# Reading a designed interface on a bacterial acyltransferase

The target, a bacterial acyltransferase (possibly one domain of it), has this sequence: MAILRIRIPLYKNTFDIHPSARLCYLPHIVFKGNIKIGKESYFNSGKISTGKNSRFIIGEWCAIGHNVNIHAITHEPDQATGPEDERPAREGDIIIGNHVWIGSNVIILPGLEIGDNSVIAANAVVNRDVPHNAIVGGIPSKLIRFKNPNNEKKD

The starting design, a 90-residue minibinder, has this sequence: SREALFAELRKRLDAKMKEKGIDFPFTDEEFDAFKKDIDAYLNGEISSKELFGKRMDTLMKEAGDDKDKAYDAGLIFTIIKKNLLELLNQ

Nobody has measured binding here; every structure and every effect described below comes from a structure prediction model.

## The E113, I144 and F146 strands

Problem: Is the starting design a worse binder after K16→I/K67→N/K81→E, with the first residue on helix 1 and the others on helix 4?

Solution: Yes, it is predicted to bind worse, so the starting design remains the working design. K16 formed a salt bridge with target E113, and I16 has no steady contact. N67 swaps a hydrogen bond to the backbone of I144 for one to the backbone of L143. K81 hydrogen-bonded to H132, which E81 only grazes, and binder F77 also loses H132. The likeliest cost is the lost charge pairing at E113, though the three substitutions are not separated.

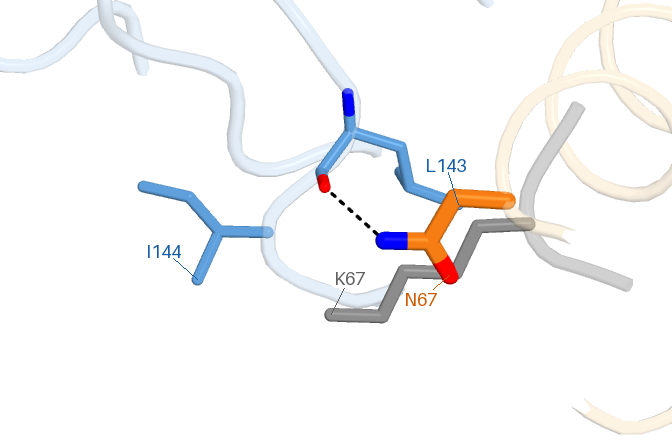
K67→N beside target L143 and I144, with the old side chain in gray, the new one in orange and the target's residues in blue. Throughout, dashed lines are the polar contacts of just the one model drawn; the description keeps to bonds found in a majority of the models.

Problem: For binding to the target, is the M56→F variant, changed on helix 3, an upgrade or a downgrade?

Solution: An upgrade, by prediction, and F56 is carried forward. Both M56 and F56 pack against target F146, so the contact is kept while its character changes. An aromatic ring probably suits a phenylalanine partner better than methionine's flexible chain does. As the only substitution, it earns the credit.

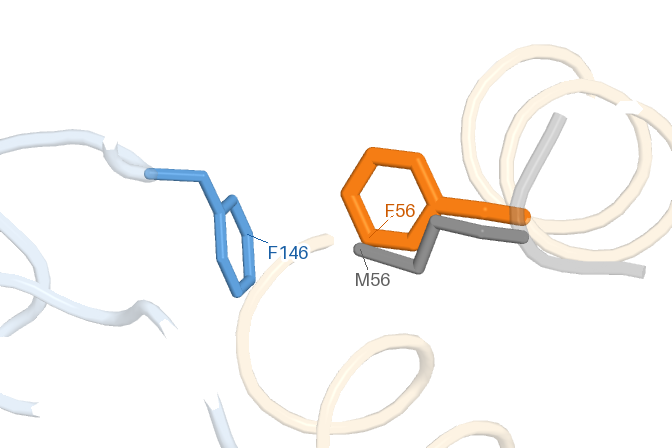
M56→F beside target F146.

Problem: Is K20→T/F56→Y/G74→Y, spread over helices 1, 3 and 4, something I'd regret ordering, binding-wise?

Solution: Probably; predicted binding gets far worse, and the variant is dropped. In the working design, K20 bridges to E113 and D129, F56 packs on F146, and G74 lightly touches P131 and F146. The model finds no reliable placement for the variant. T20 has no charge to offer the two acids, which may contribute, but the blame can't be divided.

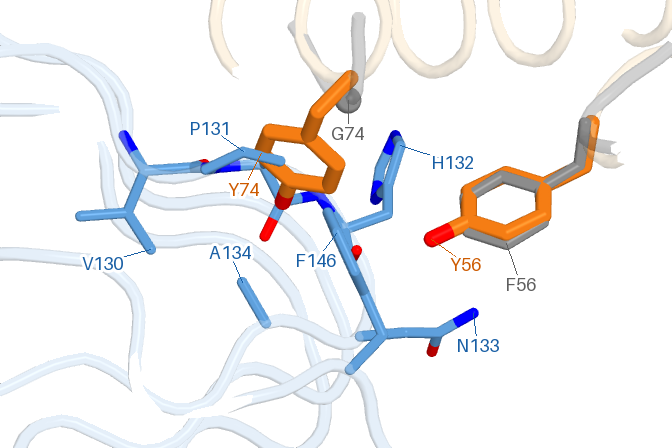
G74→Y and F56→Y, with the variant laid onto the earlier design's pose, near target V130, P131, H132, N133, A134 and F146.

## The R128 to P131 loop

Problem: Is the working design a worse binder after K20→Q/K67→E/Y71→L?

Solution: Yes, it is expected to bind far worse, and it is set aside. K20 held E113 and D129, K67 hydrogen-bonded to the backbone of I144, and Y71 packed across R128, D129, P131, K142 and L143 while hydrogen-bonding to the backbone of D129. No dependable pose survives. Leucine can't make tyrosine's side-chain hydrogen bond, a plausible part of a loss that all three may share.

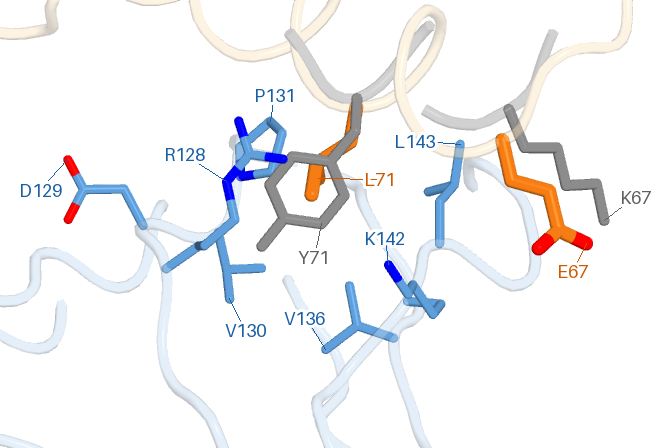
Y71→L and K67→E near target R128, D129, V130, P131, V136, K142 and L143.

Problem: For binding to the target, is the F56→R/Y71→M/L75→T variant an upgrade or a downgrade?

Solution: A downgrade, and a large one in the predictions; the working design stands. R56 has no steady partner where F56 packed on F146. M71 still covers R128, P131 and L143 but loses D129, including the hydrogen bond to its backbone. T75 only skims D129 and P131, where L75 packed on both and on V130. Binder D68 gains a salt bridge with K142, evidently not enough. Lost nonpolar contact is a likely common thread.

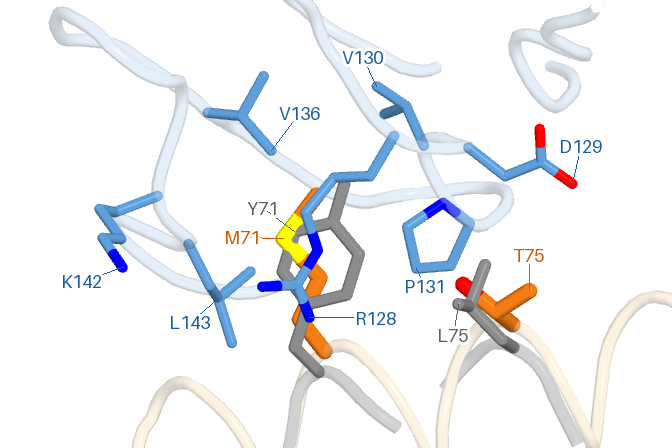
Y71→M and L75→T near target R128, D129, V130, P131, V136, K142 and L143.

## The D116 and H132 corner

Problem: Is L13→I/K81→R, on helices 1 and 4, something I'd regret ordering, binding-wise?

Solution: No, it is predicted to improve binding, and both substitutions join the working design. Residue 13 has no steady target contact before or after. K81 had none in the working design either, whereas R81 forms a salt bridge with D116 and packs on H132. That new charge pairing is the probable source of the gain, though L13→I was never tested apart from it.

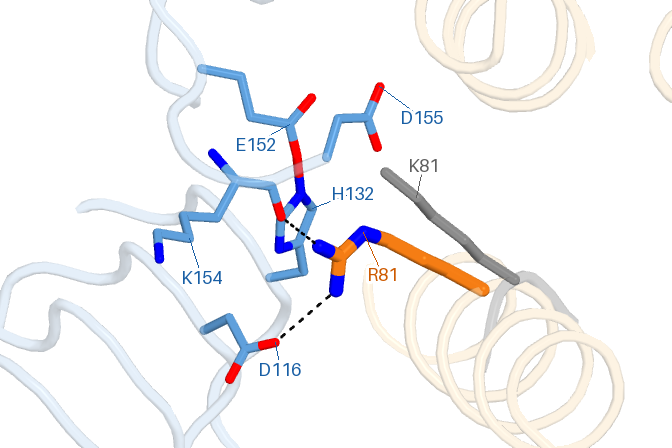
K81→R near target D116, H132, E152, K154 and D155.

Problem: Is the working design a worse binder after F52→N/G74→I/R81→Y?

Solution: Yes, the model expects it to bind far worse, so nothing is kept. F52 had no steady target contact, G74 lightly touched P131 and F146, and R81 held D116 and H132. The variant has no trustworthy pose. Tyrosine lacks the positive charge that pairs with D116, a likely contributor, but the other two substitutions may matter as much.

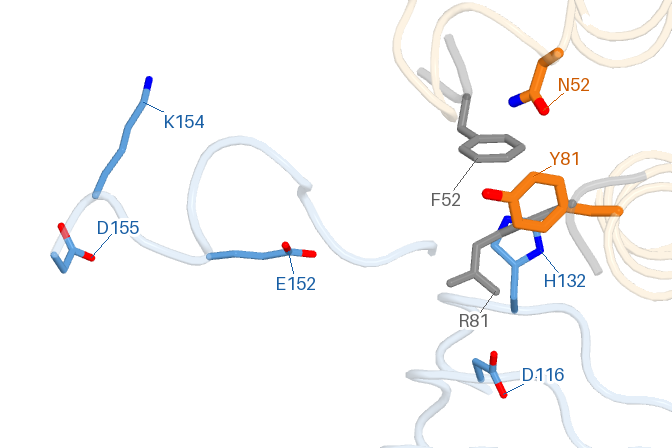
R81→Y and F52→N near target D116, H132, E152, K154 and D155.

Problem: For binding to the target, is the E19→Q/D65→K/I76→V variant an upgrade or a downgrade?

Solution: An upgrade, according to the predictions, and all three substitutions are carried forward. None of these positions, on helix 1, a loop and helix 4, steadily touches the target before or after. The contacts therefore don't explain the gain, and it can't be assigned to any one of them.

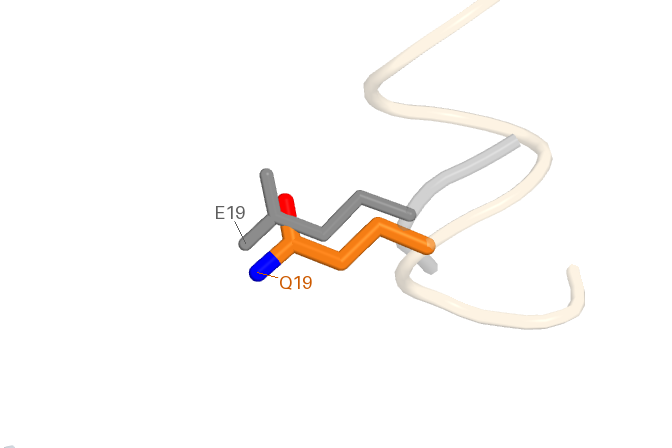
E19→Q, with no target residue close enough to be drawn.

## D72 and target R128

Problem: Is A70→S/D72→N, both on helix 4, something I'd regret ordering, binding-wise?

Solution: Not really; predicted binding is about unchanged, and the working design stays as it is. S70 keeps the slight contact that A70 had with L143 and F146. D72 formed a salt bridge with R128, and N72 hydrogen-bonds to it instead. A polar partner for R128 may be nearly as good here as a charged one.

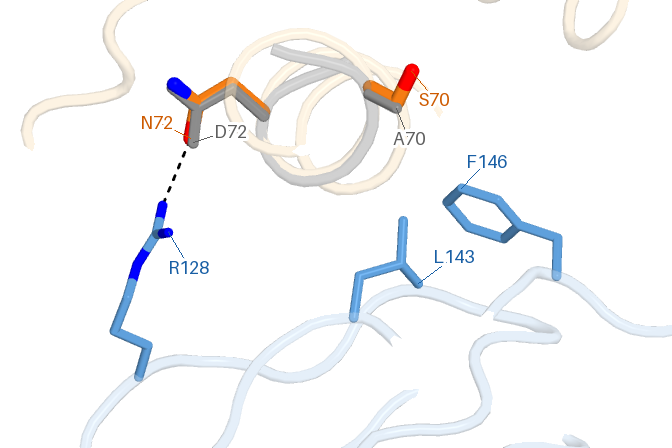
A70→S and D72→N near target R128, L143 and F146.

Problem: Is the working design a worse binder after M17→I/G53→A/D72→N?

Solution: No, it is predicted to bind about the same, and none of the three is adopted. Residues 17 and 53, on helices 1 and 3, lack steady target contacts in either version. At 72, a hydrogen bond to R128 again replaces the salt bridge. This second level result fits the idea that asparagine is tolerated there, though neither variant tests it alone.

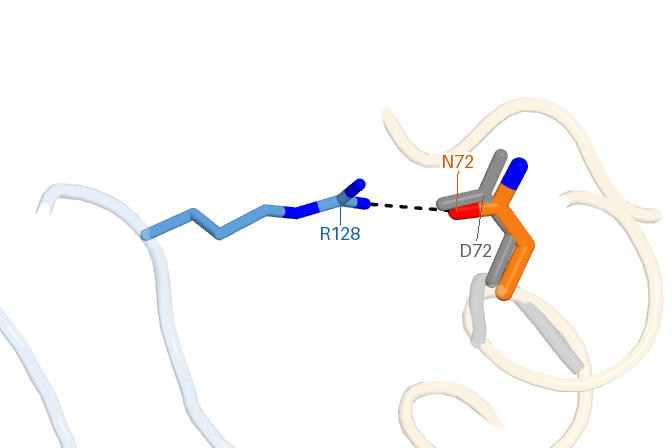
D72→N beside target R128.

## The H132 loop and its surroundings

Problem: For binding to the target, is the G74→W/T78→N/L85→N variant, changed only on helix 4, an upgrade or a downgrade?

Solution: A downgrade, and a severe one as modelled; the working design is unchanged. G74 sits lightly against P131 and F146, T78 packs on H132 and hydrogen-bonds to its backbone, and L85 has no steady target contact. The variant loses any reliable pose. Tryptophan is far larger than glycine, so crowding at 74 is a reasonable suspicion, not an isolated cause.

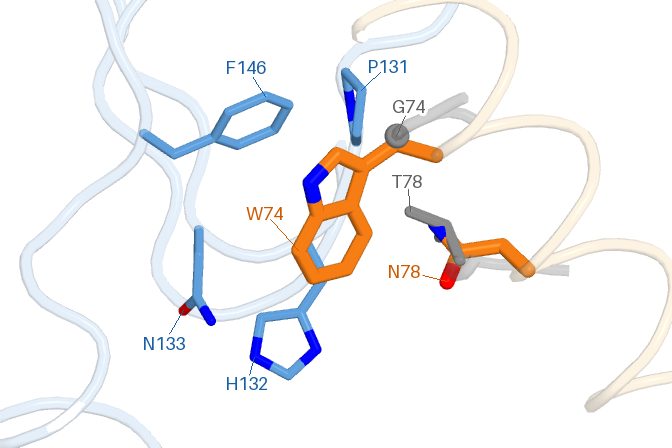
G74→W and T78→N near target P131, H132, N133 and F146.

Problem: Is G21→K/K69→A, in a loop and on helix 4, something I'd regret ordering, binding-wise?

Solution: Not really; binding is predicted to be about unchanged, and neither substitution is kept. Neither position has a steady target contact before or after, which agrees with the flat result.

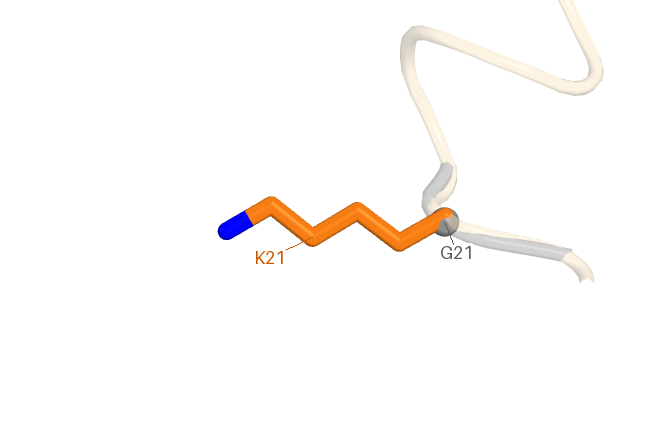
G21→K, with no target residue close enough to be drawn.

Problem: Is the working design a worse binder after F56→G/F77→A/T78→I?

Solution: Yes, it is predicted to bind far worse, and it goes no further. F56 packed on F146, F77 packed on H132, and T78 both packed on H132 and hydrogen-bonded to its backbone. No confident complex remains. Two aromatic side chains shrink to almost nothing, which probably strips away packing, but the three effects are entangled.

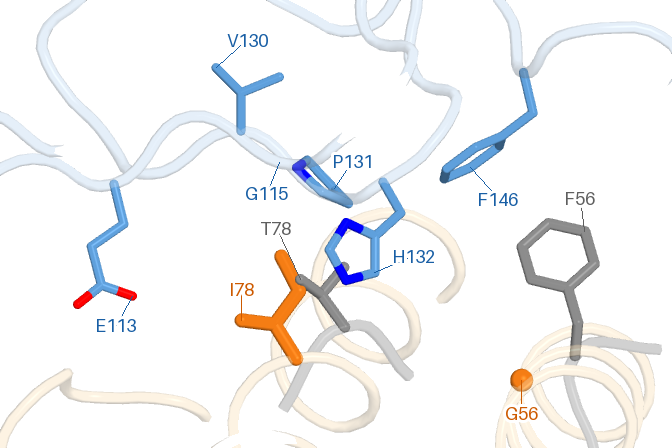
T78→I and F56→G near target E113, G115, V130, P131, H132 and F146.

Problem: For binding to the target, is the Y71→E/T78→W/R81→K variant an upgrade or a downgrade?

Solution: A downgrade, with a large predicted loss, so the working design holds. Y71 packed on R128, D129, P131 and L143 and hydrogen-bonded to the backbone of D129; T78 engaged H132; R81 held D116 and H132. The model can't place the variant with confidence. E71 would bring negative charge near D129, a possible penalty among several.

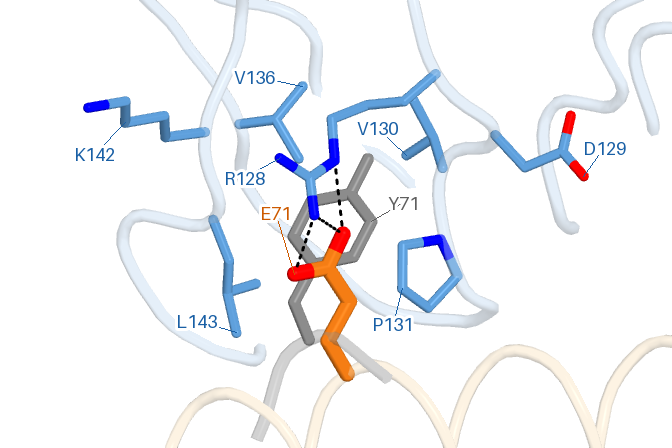
Y71→E near target R128, D129, V130, P131, V136, K142 and L143.

## Back to F146 and its neighbors

Problem: Is F56→A/K67→I something I'd regret ordering, binding-wise?

Solution: Probably; predicted binding gets worse, and the working design is retained. A56 loses the packing on F146 altogether. I67 packs on L143 but gives up K67's hydrogen bond to the backbone of I144. Alanine is likely too small to replace the phenylalanine, though the change at 67 may share the cost.

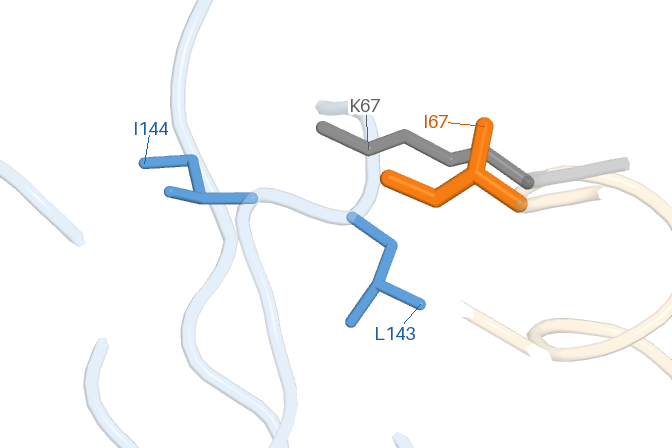
K67→I beside target L143 and I144.

Problem: Is the working design a worse binder after F56→M/R81→K?

Solution: Yes, it is expected to bind worse, and both residues stay as they were. M56 still packs on F146, but K81 loses the salt bridge with D116 and only brushes H132. Lysine is positively charged too, so charge alone seems insufficient at 81. The pair doesn't show how the loss divides.

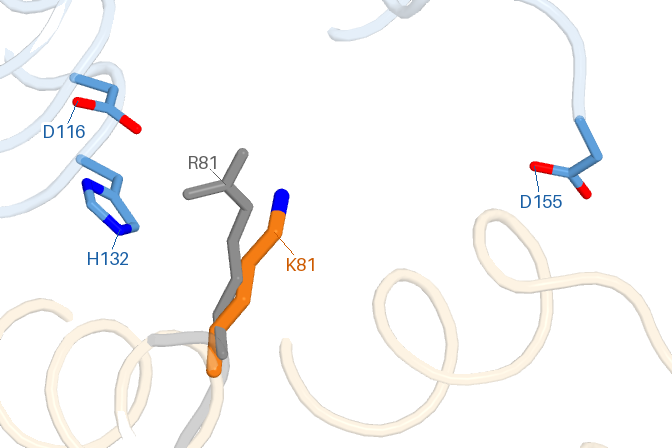
R81→K near target D116, H132 and D155.

Problem: For binding to the target, is the A70→S variant an upgrade or a downgrade?

Solution: A downgrade, and a large one in the predictions, so A70 stays. The listed contacts don't explain it: S70 touches L143 and F146 as lightly as A70 did. It is also puzzling, because the same substitution alongside D72→N came out level.

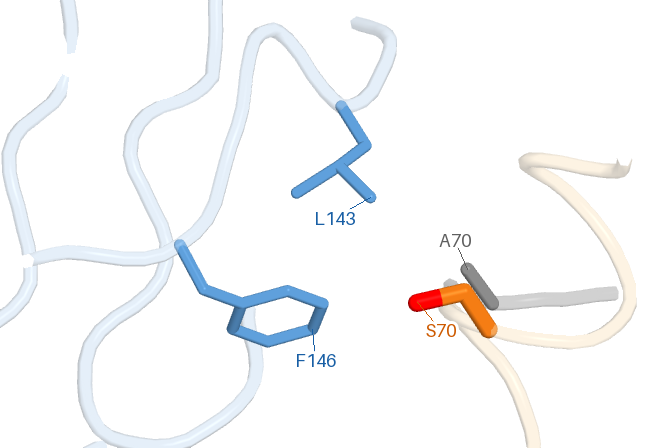
A70→S beside target L143 and F146.

The best design overall is the working design as it now stands, carrying M56→F, L13→I/K81→R and E19→Q/D65→K/I76→V, and it is predicted to bind far better than the start: SREALFAELRKRIDAKMKQKGIDFPFTDEEFDAFKKDIDAYLNGEISSKELFGKRFDTLMKEAGKDKDKAYDAGLVFTIIRKNLLELLNQ

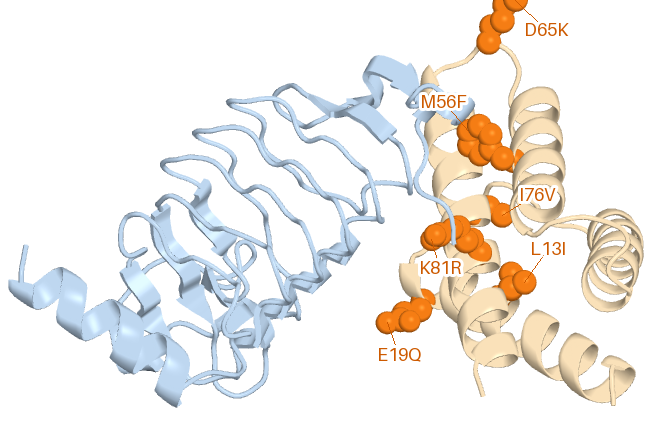
The whole final complex, with the target in pale blue, the binder in pale orange and the side chains that differ from the start shown as orange spheres.

## What this target wants from a binder

The predictions favor an aromatic, nonpolar side chain at 56 against F146. Phenylalanine beats methionine in a clean comparison, while tyrosine, arginine, glycine and alanine appear only in losing combinations.

They also favor positive charge facing the target's acids: K16 and K82 at E113, K20 at E113 and D129, and R81 at D116. At 81, lysine, glutamate and tyrosine all feature in weaker variants, always with other changes.

Along helix 4, Y71 and L75 cover the R128 to P131 loop, F77 and T78 meet H132, and K67 reaches the backbone of I144. Every replacement tried at these positions sits in a losing variant, so keeping them is the safer choice, although none was tested alone. D72 seems more forgiving, provided its replacement can still hydrogen-bond to R128.

What to avoid is bulk at G74, where tyrosine, isoleucine and tryptophan all accompany large losses, and serine at A70, whose record is mixed. Positions away from the target are often tolerant, but the unexplained gain from 19, 65 and 76 shows that contacts don't tell the whole story.